# Mutations at the interface of a nanobody and a bulb-type lectin domain

Target, a bulb-type lectin domain-containing protein from Cyanobacteriota: MATLTLKNLYCIETEDIGADEPYLRVNGSRKWSSNSLNTGEDVDLFDRNGNPLKITFSGQAVISLYDSDGNHWYDRDDFLGSWTVTNQEIGRGDQLAFFNLDGANYQLAYEVTF

Starting binder, a 118-residue nanobody (VHH): QVQLQESGGGLVQAGGSLRLSCAASAALSSFDAVGWYRQAPGKERAAAAAAPRGGGTWAADSVKGRFTISRDNAKNTVYLQMNSLKPEDTAVYYCAAAPRGSNEFDYWGQGTQVTVSS

Computed backbone of the complex, before any changes:
């Protein structure tokens, strides 16, 4: 059993012209979303109650980033990448992950603890 | 192959300040991010500060308000200004860079020792 804390998301480059509407999933479950994040902007990540965004997991946690823009019934949200963490990262302090598919570029700060 | 070379480490008293420099062999615009990691005795490397492309910065909670990362694009140099140093800041500090198109920090310096005495 480990705890993933998602701390900060920095938009290096949006997926398309204008702001993205990013959301994060962990092991397939959406944990955070924003109506707008643009190039050069960042956001500290909190749950719906304003507490640090913490997700418990066993084995591994797959963090996935998507942009929700202009969907049609035959199209899906843009997948911007994924990053896998395990309990082997417990005690390593803050770490950085990058999501850079589909023309976007984002930096995520996170930590894994007990 | 990009080379990163740190300098500016040393011994400093608690409460003091130190400025680390990292000279890159490529333009800083060729990276999606540059940053500083540190490895304290008995621990793994942790991110201390990062400067993603586009002018923003991030600092880890343990150093926020005390450490400031900056860039000089003309000199291809990244800096870490460390103020209000504490003994727990004692670590080897590594400069790191993530090339554009990579999803990792691929380039690492050799590290520079910072020791903060009480």
């Amino acid at each position: 059993m480990a705890t993933l804390t998602l701390k900060n998301l920095y938009c290096i480059e949006t997926e398309d012209i204008g702001a993205d509407e990013p959301y994060l999933r962990v092991n397939g479950s959406r944990k955070w979303s924003s109506n707008s994040l643009n190039t050069g902007e960042d956001v500290d990540l909190f749950d719906r109650n304003g507490n640090p965004l913490k997700i418990t997991f066993s084995g591994q946690a797959v963090i996935s980033l998507y942009d929700s823009d202009g969907n049609h019934w035959y199209d899906r949200d843009d997948f911007l990448g994924s990053w896998t963490v395990t309990n082997q990262e417990i005690g390593r302090g803050d770490q950085l992950a990058f999501f850079n598919l589909d023309g976007a570029n984002y930096q995520l700060a996170y930590e894994v603890t007990f | 192959q990009v080379q990163l070379q740190e300098s500016g480490g040393g011994l400093v008293q608690a409460g003091g300040s130190l400025r680390l420099s990292c000279a890159a062999s490529a333009a800083l615009s060729s990276f999606d991010a540059v940053g500083w990691y540190r490895q304290a005795p008995g621990k793994e490397r942790a991110a201390a500060a990062a400067a993603p492309r586009g002018g923003g910065t991030w600092a880890a909670d343990s150093v926020k308000g005390r450490f400031t990362i900056s860039r000089d694009n003309a000199k291809n140099t990244v800096y870490l200004q460390m103020n209000s140093l504490k003994p727990e800041d004692t670590a080897v500090y590594y400069c790191a860079a993530a090339p554009r198109g990579s999803n990792e920090f691929d380039y690492w310096g050799q590290g520079t020792q910072v020791t903060v005495s009480s």

The site spans target strands carrying the nonpolar and aromatic Y10, I12, L96 and F98, bordered by polar residues that include D94 and N100 in loops. All three binder CDRs and part of the framework touch it. Numbering is sequential along each chain, and target residues are always labelled as such.

All structures and outcomes here are computed, with no assay behind them. Each candidate is built on and compared with the reference, the best design so far.

## D32M

D32M appears to improve predicted binding. In CDR1, aspartate hydrogen-bonds to and rests against target N105. Methionine gives up the bond but also reaches target I12 and F98, and this nonpolar contact plausibly explains the gain. Elsewhere, binder N103 gains contact with target W83 and a backbone hydrogen bond with target F98, while binder R53 stops packing against target I12. The candidate becomes the reference.

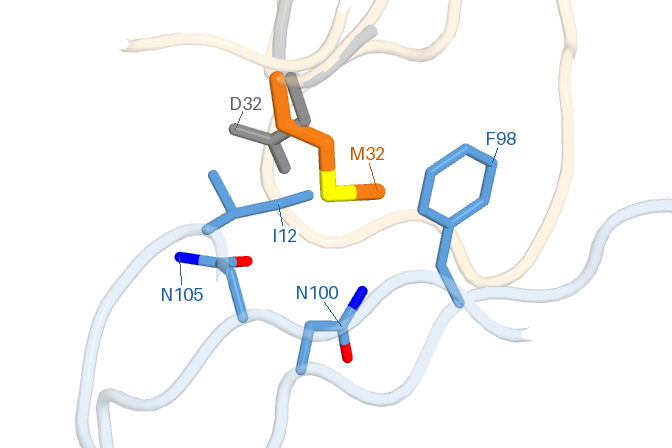
D32M near target I12, F98, N100 and N105, with the old side chain gray, the new one orange and target residues blue. Here and below, any dashes link polar atoms that lie close in one sampled model; some don't hold up in repeat predictions, and the text doesn't count them.

## A33V+A98L+S102G

Versus the reference, A33V+A98L+S102G is predicted to bind better. Positions 33 (CDR1) and 98 (CDR3) both stay against target F98, whose ring the larger aliphatic side chains may cover more fully. G102 in CDR3 keeps serine's backbone hydrogen bond to target N100. Binder M32 loses target F98, and binder N103 loses its recently gained contacts. No mutation can be credited individually, and all three carry forward.

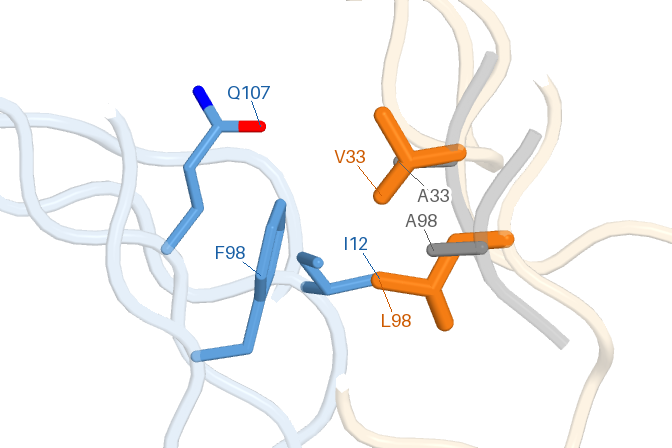
A33V and A98L with target I12, F98 and Q107.

## R53K+G55F+F105N

The computed verdict on R53K+G55F+F105N is strongly detrimental. In the reference, CDR2 residue R53 only grazes target I12 and E13, as binder G55 does target Y10, whereas F105 in CDR3 lies against target L96 and F98. The candidate cannot be placed reliably. A polar asparagine on that nonpolar patch is a possible cause, as is added bulk at 55. The reference stands.

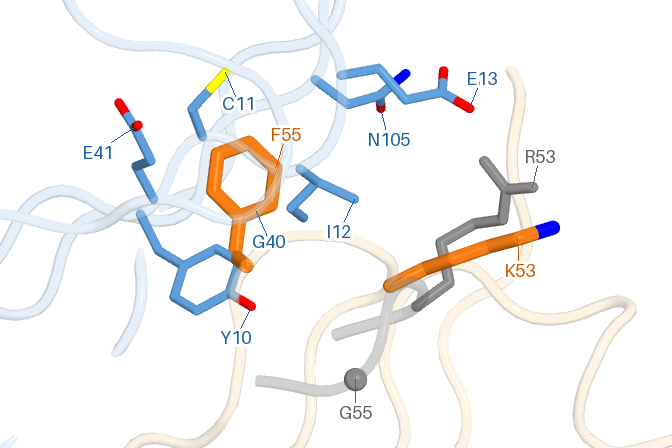
G55F and R53K overlaid on the earlier pose, near target Y10, I12 and E13.

## W58V+F105L

The W58V+F105L substitutions sharply reduce predicted affinity. W58 in CDR2 spans target N8, D94, L96 and A109, and binder F105 covers target L96 and F98. Smaller aliphatic residues probably leave these surfaces underfilled, although no dependable binding geometry emerges to confirm it. Neither mutation is kept.

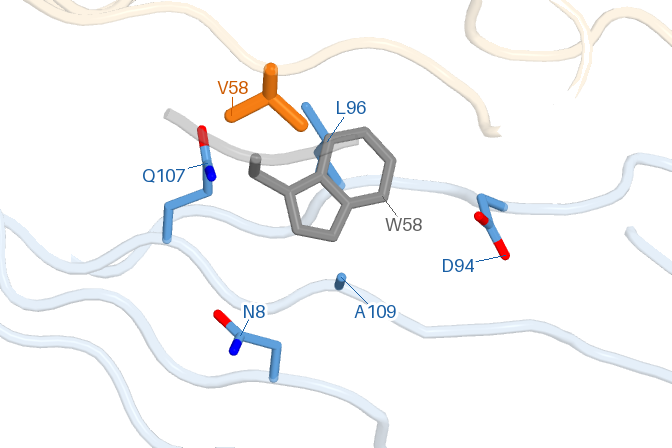
W58V with target N8, D94, L96 and A109.

## G56R+F105M

G56R+F105M appears to leave predicted binding about the same. In CDR2, R56 retains glycine's backbone hydrogen bond to target Y10 and adds packing there, a hydrogen bond to the target G40 backbone and a salt bridge with target D42. Binder M105 holds target F98 but loses target L96, while framework A47 picks up target Q95. Gains and losses may cancel. The reference is unchanged.

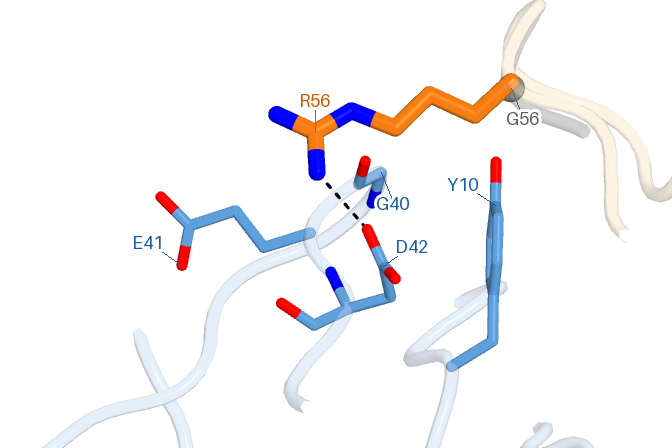
G56R with target Y10, G40, E41 and D42.

## L98M+N103Y

Against the reference, L98M+N103Y binds far worse in the prediction. M98 contacts target F98 as leucine does. In CDR3, N103 only brushes target W83, F98 and N100, whereas tyrosine settles against target N100, and binder G101 and G102 lose their backbone hydrogen bonds to that residue. The ring may displace the loop, though its effect is not isolated. The candidate is dropped.

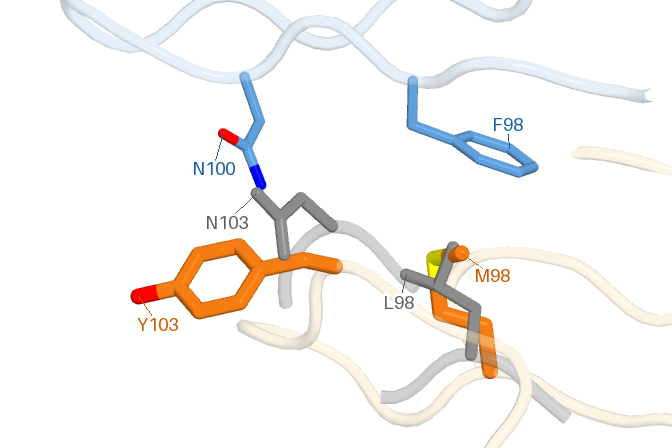
N103Y and L98M with target F98 and N100.

## F105Q

For F105Q, the modelled verdict is strongly detrimental. Phenylalanine covers target L96 and F98, but glutamine finds no lasting contact, and framework R45 loses its backbone hydrogen bond to target Q95. This single mutation suggests that a polar amide cannot replace the ring on so hydrophobic a patch. Binder F105 stays.

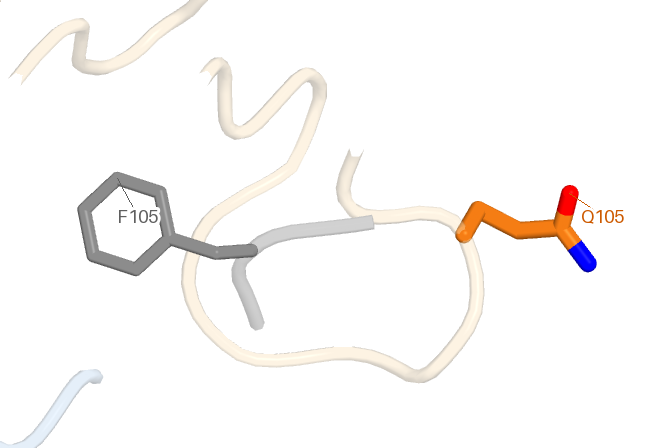
F105Q, with the old binder overlaid on the new pose.

## M32D+E104R

The M32D+E104R substitutions enhance predicted affinity. Restoring aspartate trades methionine's packing against target I12, E13 and N105 for a hydrogen bond to target N105. Neither glutamate nor arginine at CDR3 position 104 makes a persistent contact, so the contacts do not explain the gain. Since methionine is favored earlier, E104R may be responsible, perhaps through long-range attraction to this acidic target, but it is not tested alone. Both mutations enter the reference.

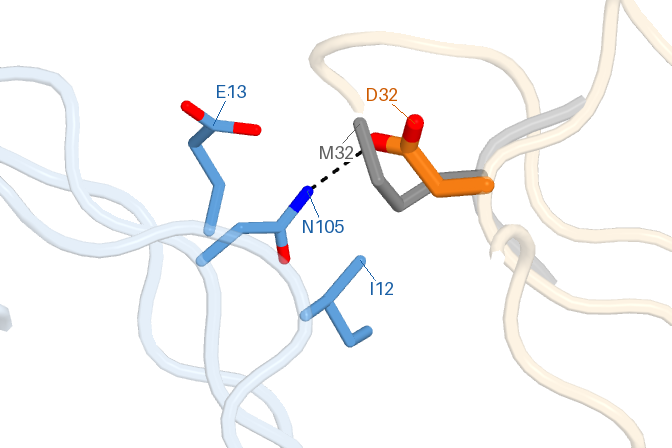
M32D with target I12, E13 and N105.

## D32Y+R53Y

D32Y+R53Y appears to impair predicted binding. Y32 keeps the hydrogen bond to target N105, adds packing there and bonds to target E13. Binder R53, which in this reference rests on target I12 and forms a salt bridge with target E13, becomes a tyrosine that only skims target I12. Losing the charge pair may outweigh the new contacts. The reference is retained.

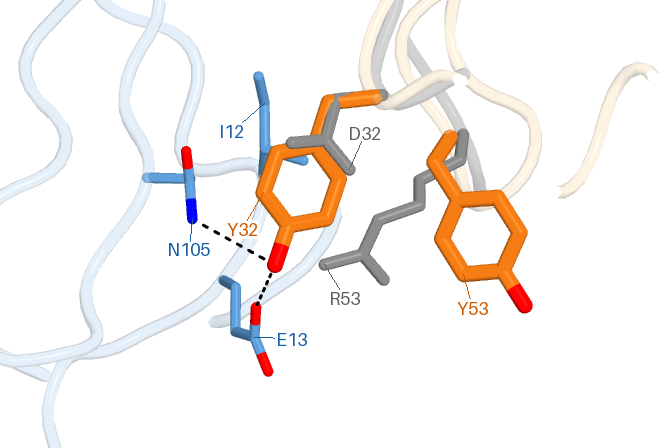
D32Y and R53Y with target I12, E13 and N105.

## D32E+P52T+R104H

Versus the reference, D32E+P52T+R104H is expected to bind far worse. The mutations lengthen the side chain bonded to target N105, replace the CDR2 proline seated on target Y10 and I12, and largely remove the charge at 104. No trustworthy complex results, so loss of proline's packing and rigidity is only one possible cause. None carries forward.

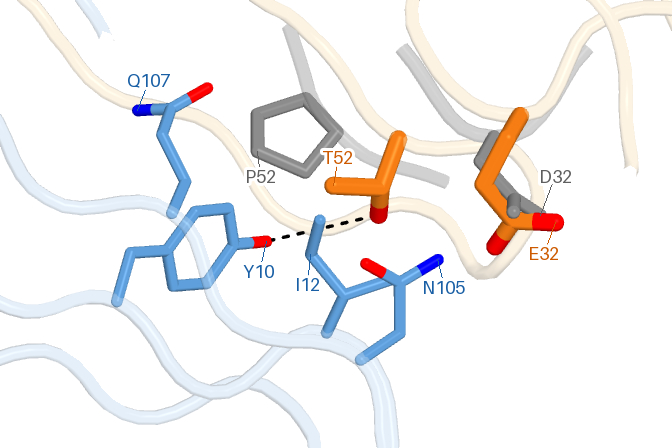
P52T and D32E with target Y10, I12, N105 and Q107.

## W58D+F105V

The predicted verdict on W58D+F105V is severely detrimental. Aspartate replaces a broad ring with a negative charge near target D94, and valine offers less surface to target L96 and F98. Repulsion and lost packing are both plausible, but the candidate's placement is uncertain. It is discarded.

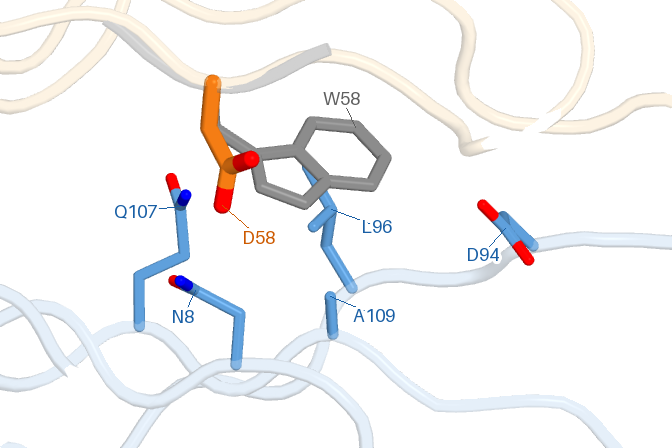
W58D overlaid on the earlier pose, near target N8, D94, L96 and A109.

## G56D+L98I+F105Y

The G56D+L98I+F105Y substitutions greatly reduce computed affinity. An acid replaces the glycine bonded to target Y10, a β-branched residue replaces the leucine on target F98, and the ring over target L96 and F98 gains a hydroxyl. Any could disturb the fit, and without a reliable structure the cause remains open. The reference stands.

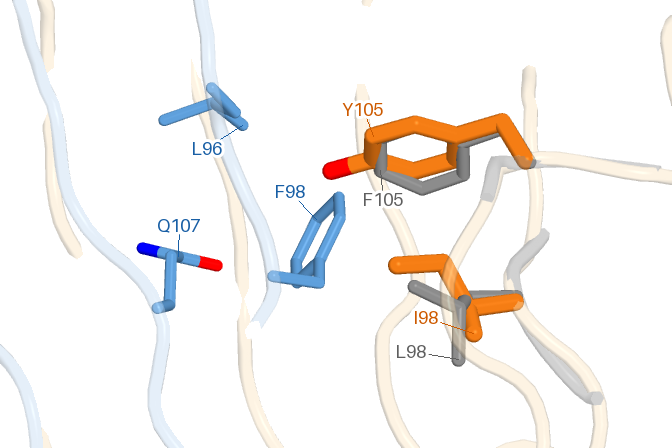
F105Y and L98I overlaid on the earlier pose, near target L96, F98 and Q107.

## D32E+P52L+F105M

D32E+P52L+F105M appears to impair predicted binding severely, and no convincing arrangement is found. Methionine at 105 is tolerated earlier alongside G56R, so suspicion falls on the bond from binder D32 to target N105 and the fit of binder P52 against target Y10 and I12. However, G56R may mask a cost of methionine. Nothing is kept.

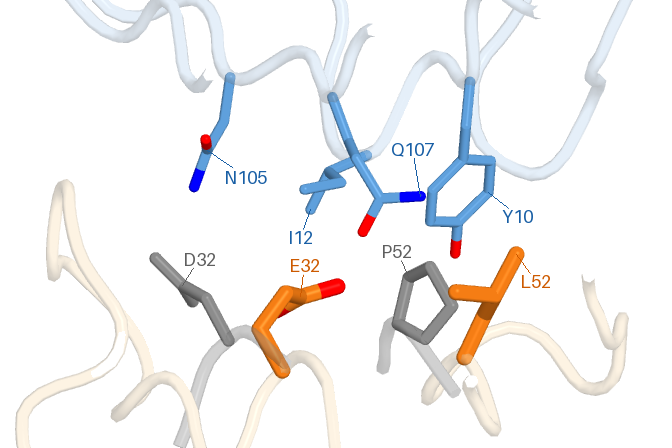
P52L and D32E with target Y10, I12, N105 and Q107.

## W58V

Compared with the reference, W58V is predicted to bind far worse. This mutation alone leaves the binder without a well-defined position on the target. Valine is presumably too small to bridge target N8, D94, L96 and A109 as the flat indole does. Tryptophan stays.

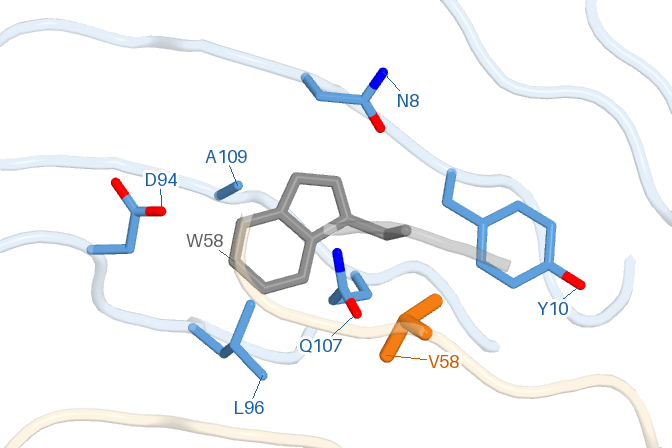
W58V with target N8, Y10, D94, L96 and A109.

## W58Y+G101N+F105Y

For W58Y+G101N+F105Y, the computed verdict is strongly detrimental. Positions 58 and 105 remain aromatic but bring hydroxyls toward the surface around target L96. Asparagine may also restrict CDR3 where the G101 backbone bonds to target N100. The modelled complex is too uncertain to separate these effects, and the reference is unchanged.

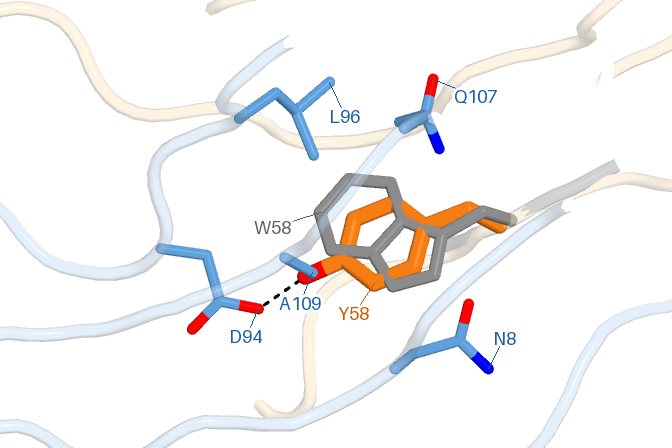
W58Y with target N8, D94, L96 and A109.

## G56P+L98M+G102L

The G56P+L98M+G102L substitutions sharply reduce modelled affinity. Proline, which lacks a backbone NH, touches target Y10 without glycine's hydrogen bond. Binder M98 and L102 preserve the contacts with target F98 and N100, respectively. Binder G55 gains a backbone bond to target Y10, binder N103 meets target F98, and binder R45 switches its bond from target Q95 to target R92. Meanwhile, binder W58 loses target N8 and binder F105 loses target L96, suggesting a shift that unseats both rings. The candidate is dropped.

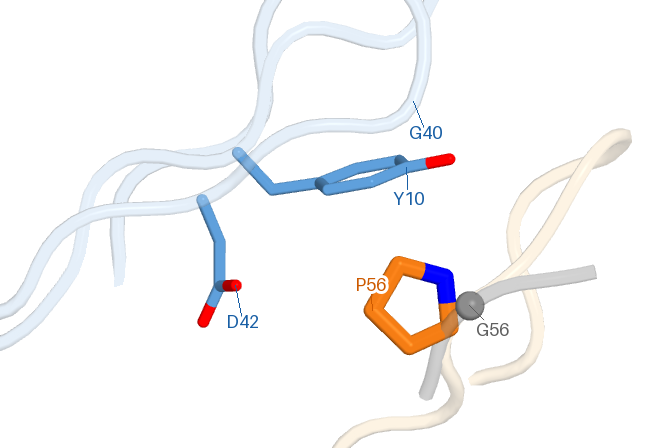
G56P with target Y10, G40 and D42.

## Final design: A33V+A98L+S102G+E104R

The best design is the reference established by M32D+E104R, with position 32 back at its starting aspartate. Its interface is modelled with confidence, and its predicted binding is far better than that of the start.

Final sequence: QVQLQESGGGLVQAGGSLRLSCAASAALSSFDVVGWYRQAPGKERAAAAAAPRGGGTWAADSVKGRFTISRDNAKNTVYLQMNSLKPEDTAVYYCAALPRGGNRFDYWGQGTQVTVSS

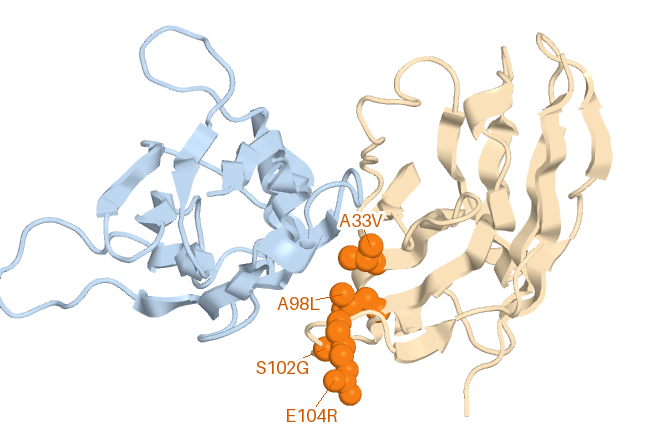
The final complex, with the target pale blue, the binder pale orange and side chains that differ from the start as orange spheres.

## What this target wants

The predictions favor large hydrophobic rings at binder positions 58 and 105: tryptophan across target N8, D94, L96 and A109, and phenylalanine over target L96 and F98. W58V and F105Q are each very costly alone. Around target F98, binder V33 and L98 are favored as a set with G102.

The preferred design also keeps binder P52 against target Y10 and I12, binder R53 paired with target E13, and backbone hydrogen bonds from binder G56 to target Y10 and from binder G101 and G102 to target N100. Support for these comes only from combined mutations, and the framework positions are untested. Position 32 accepts aspartate or methionine, and positive charge at 104 may help without direct contact.

The predictions argue against shrinking residue 58, placing polar side chains at 105, and combinations that replace P52 or disrupt the CDR3 backbone bonds. Added contacts elsewhere bring no predicted gain in the candidates that also give up packing on target L96.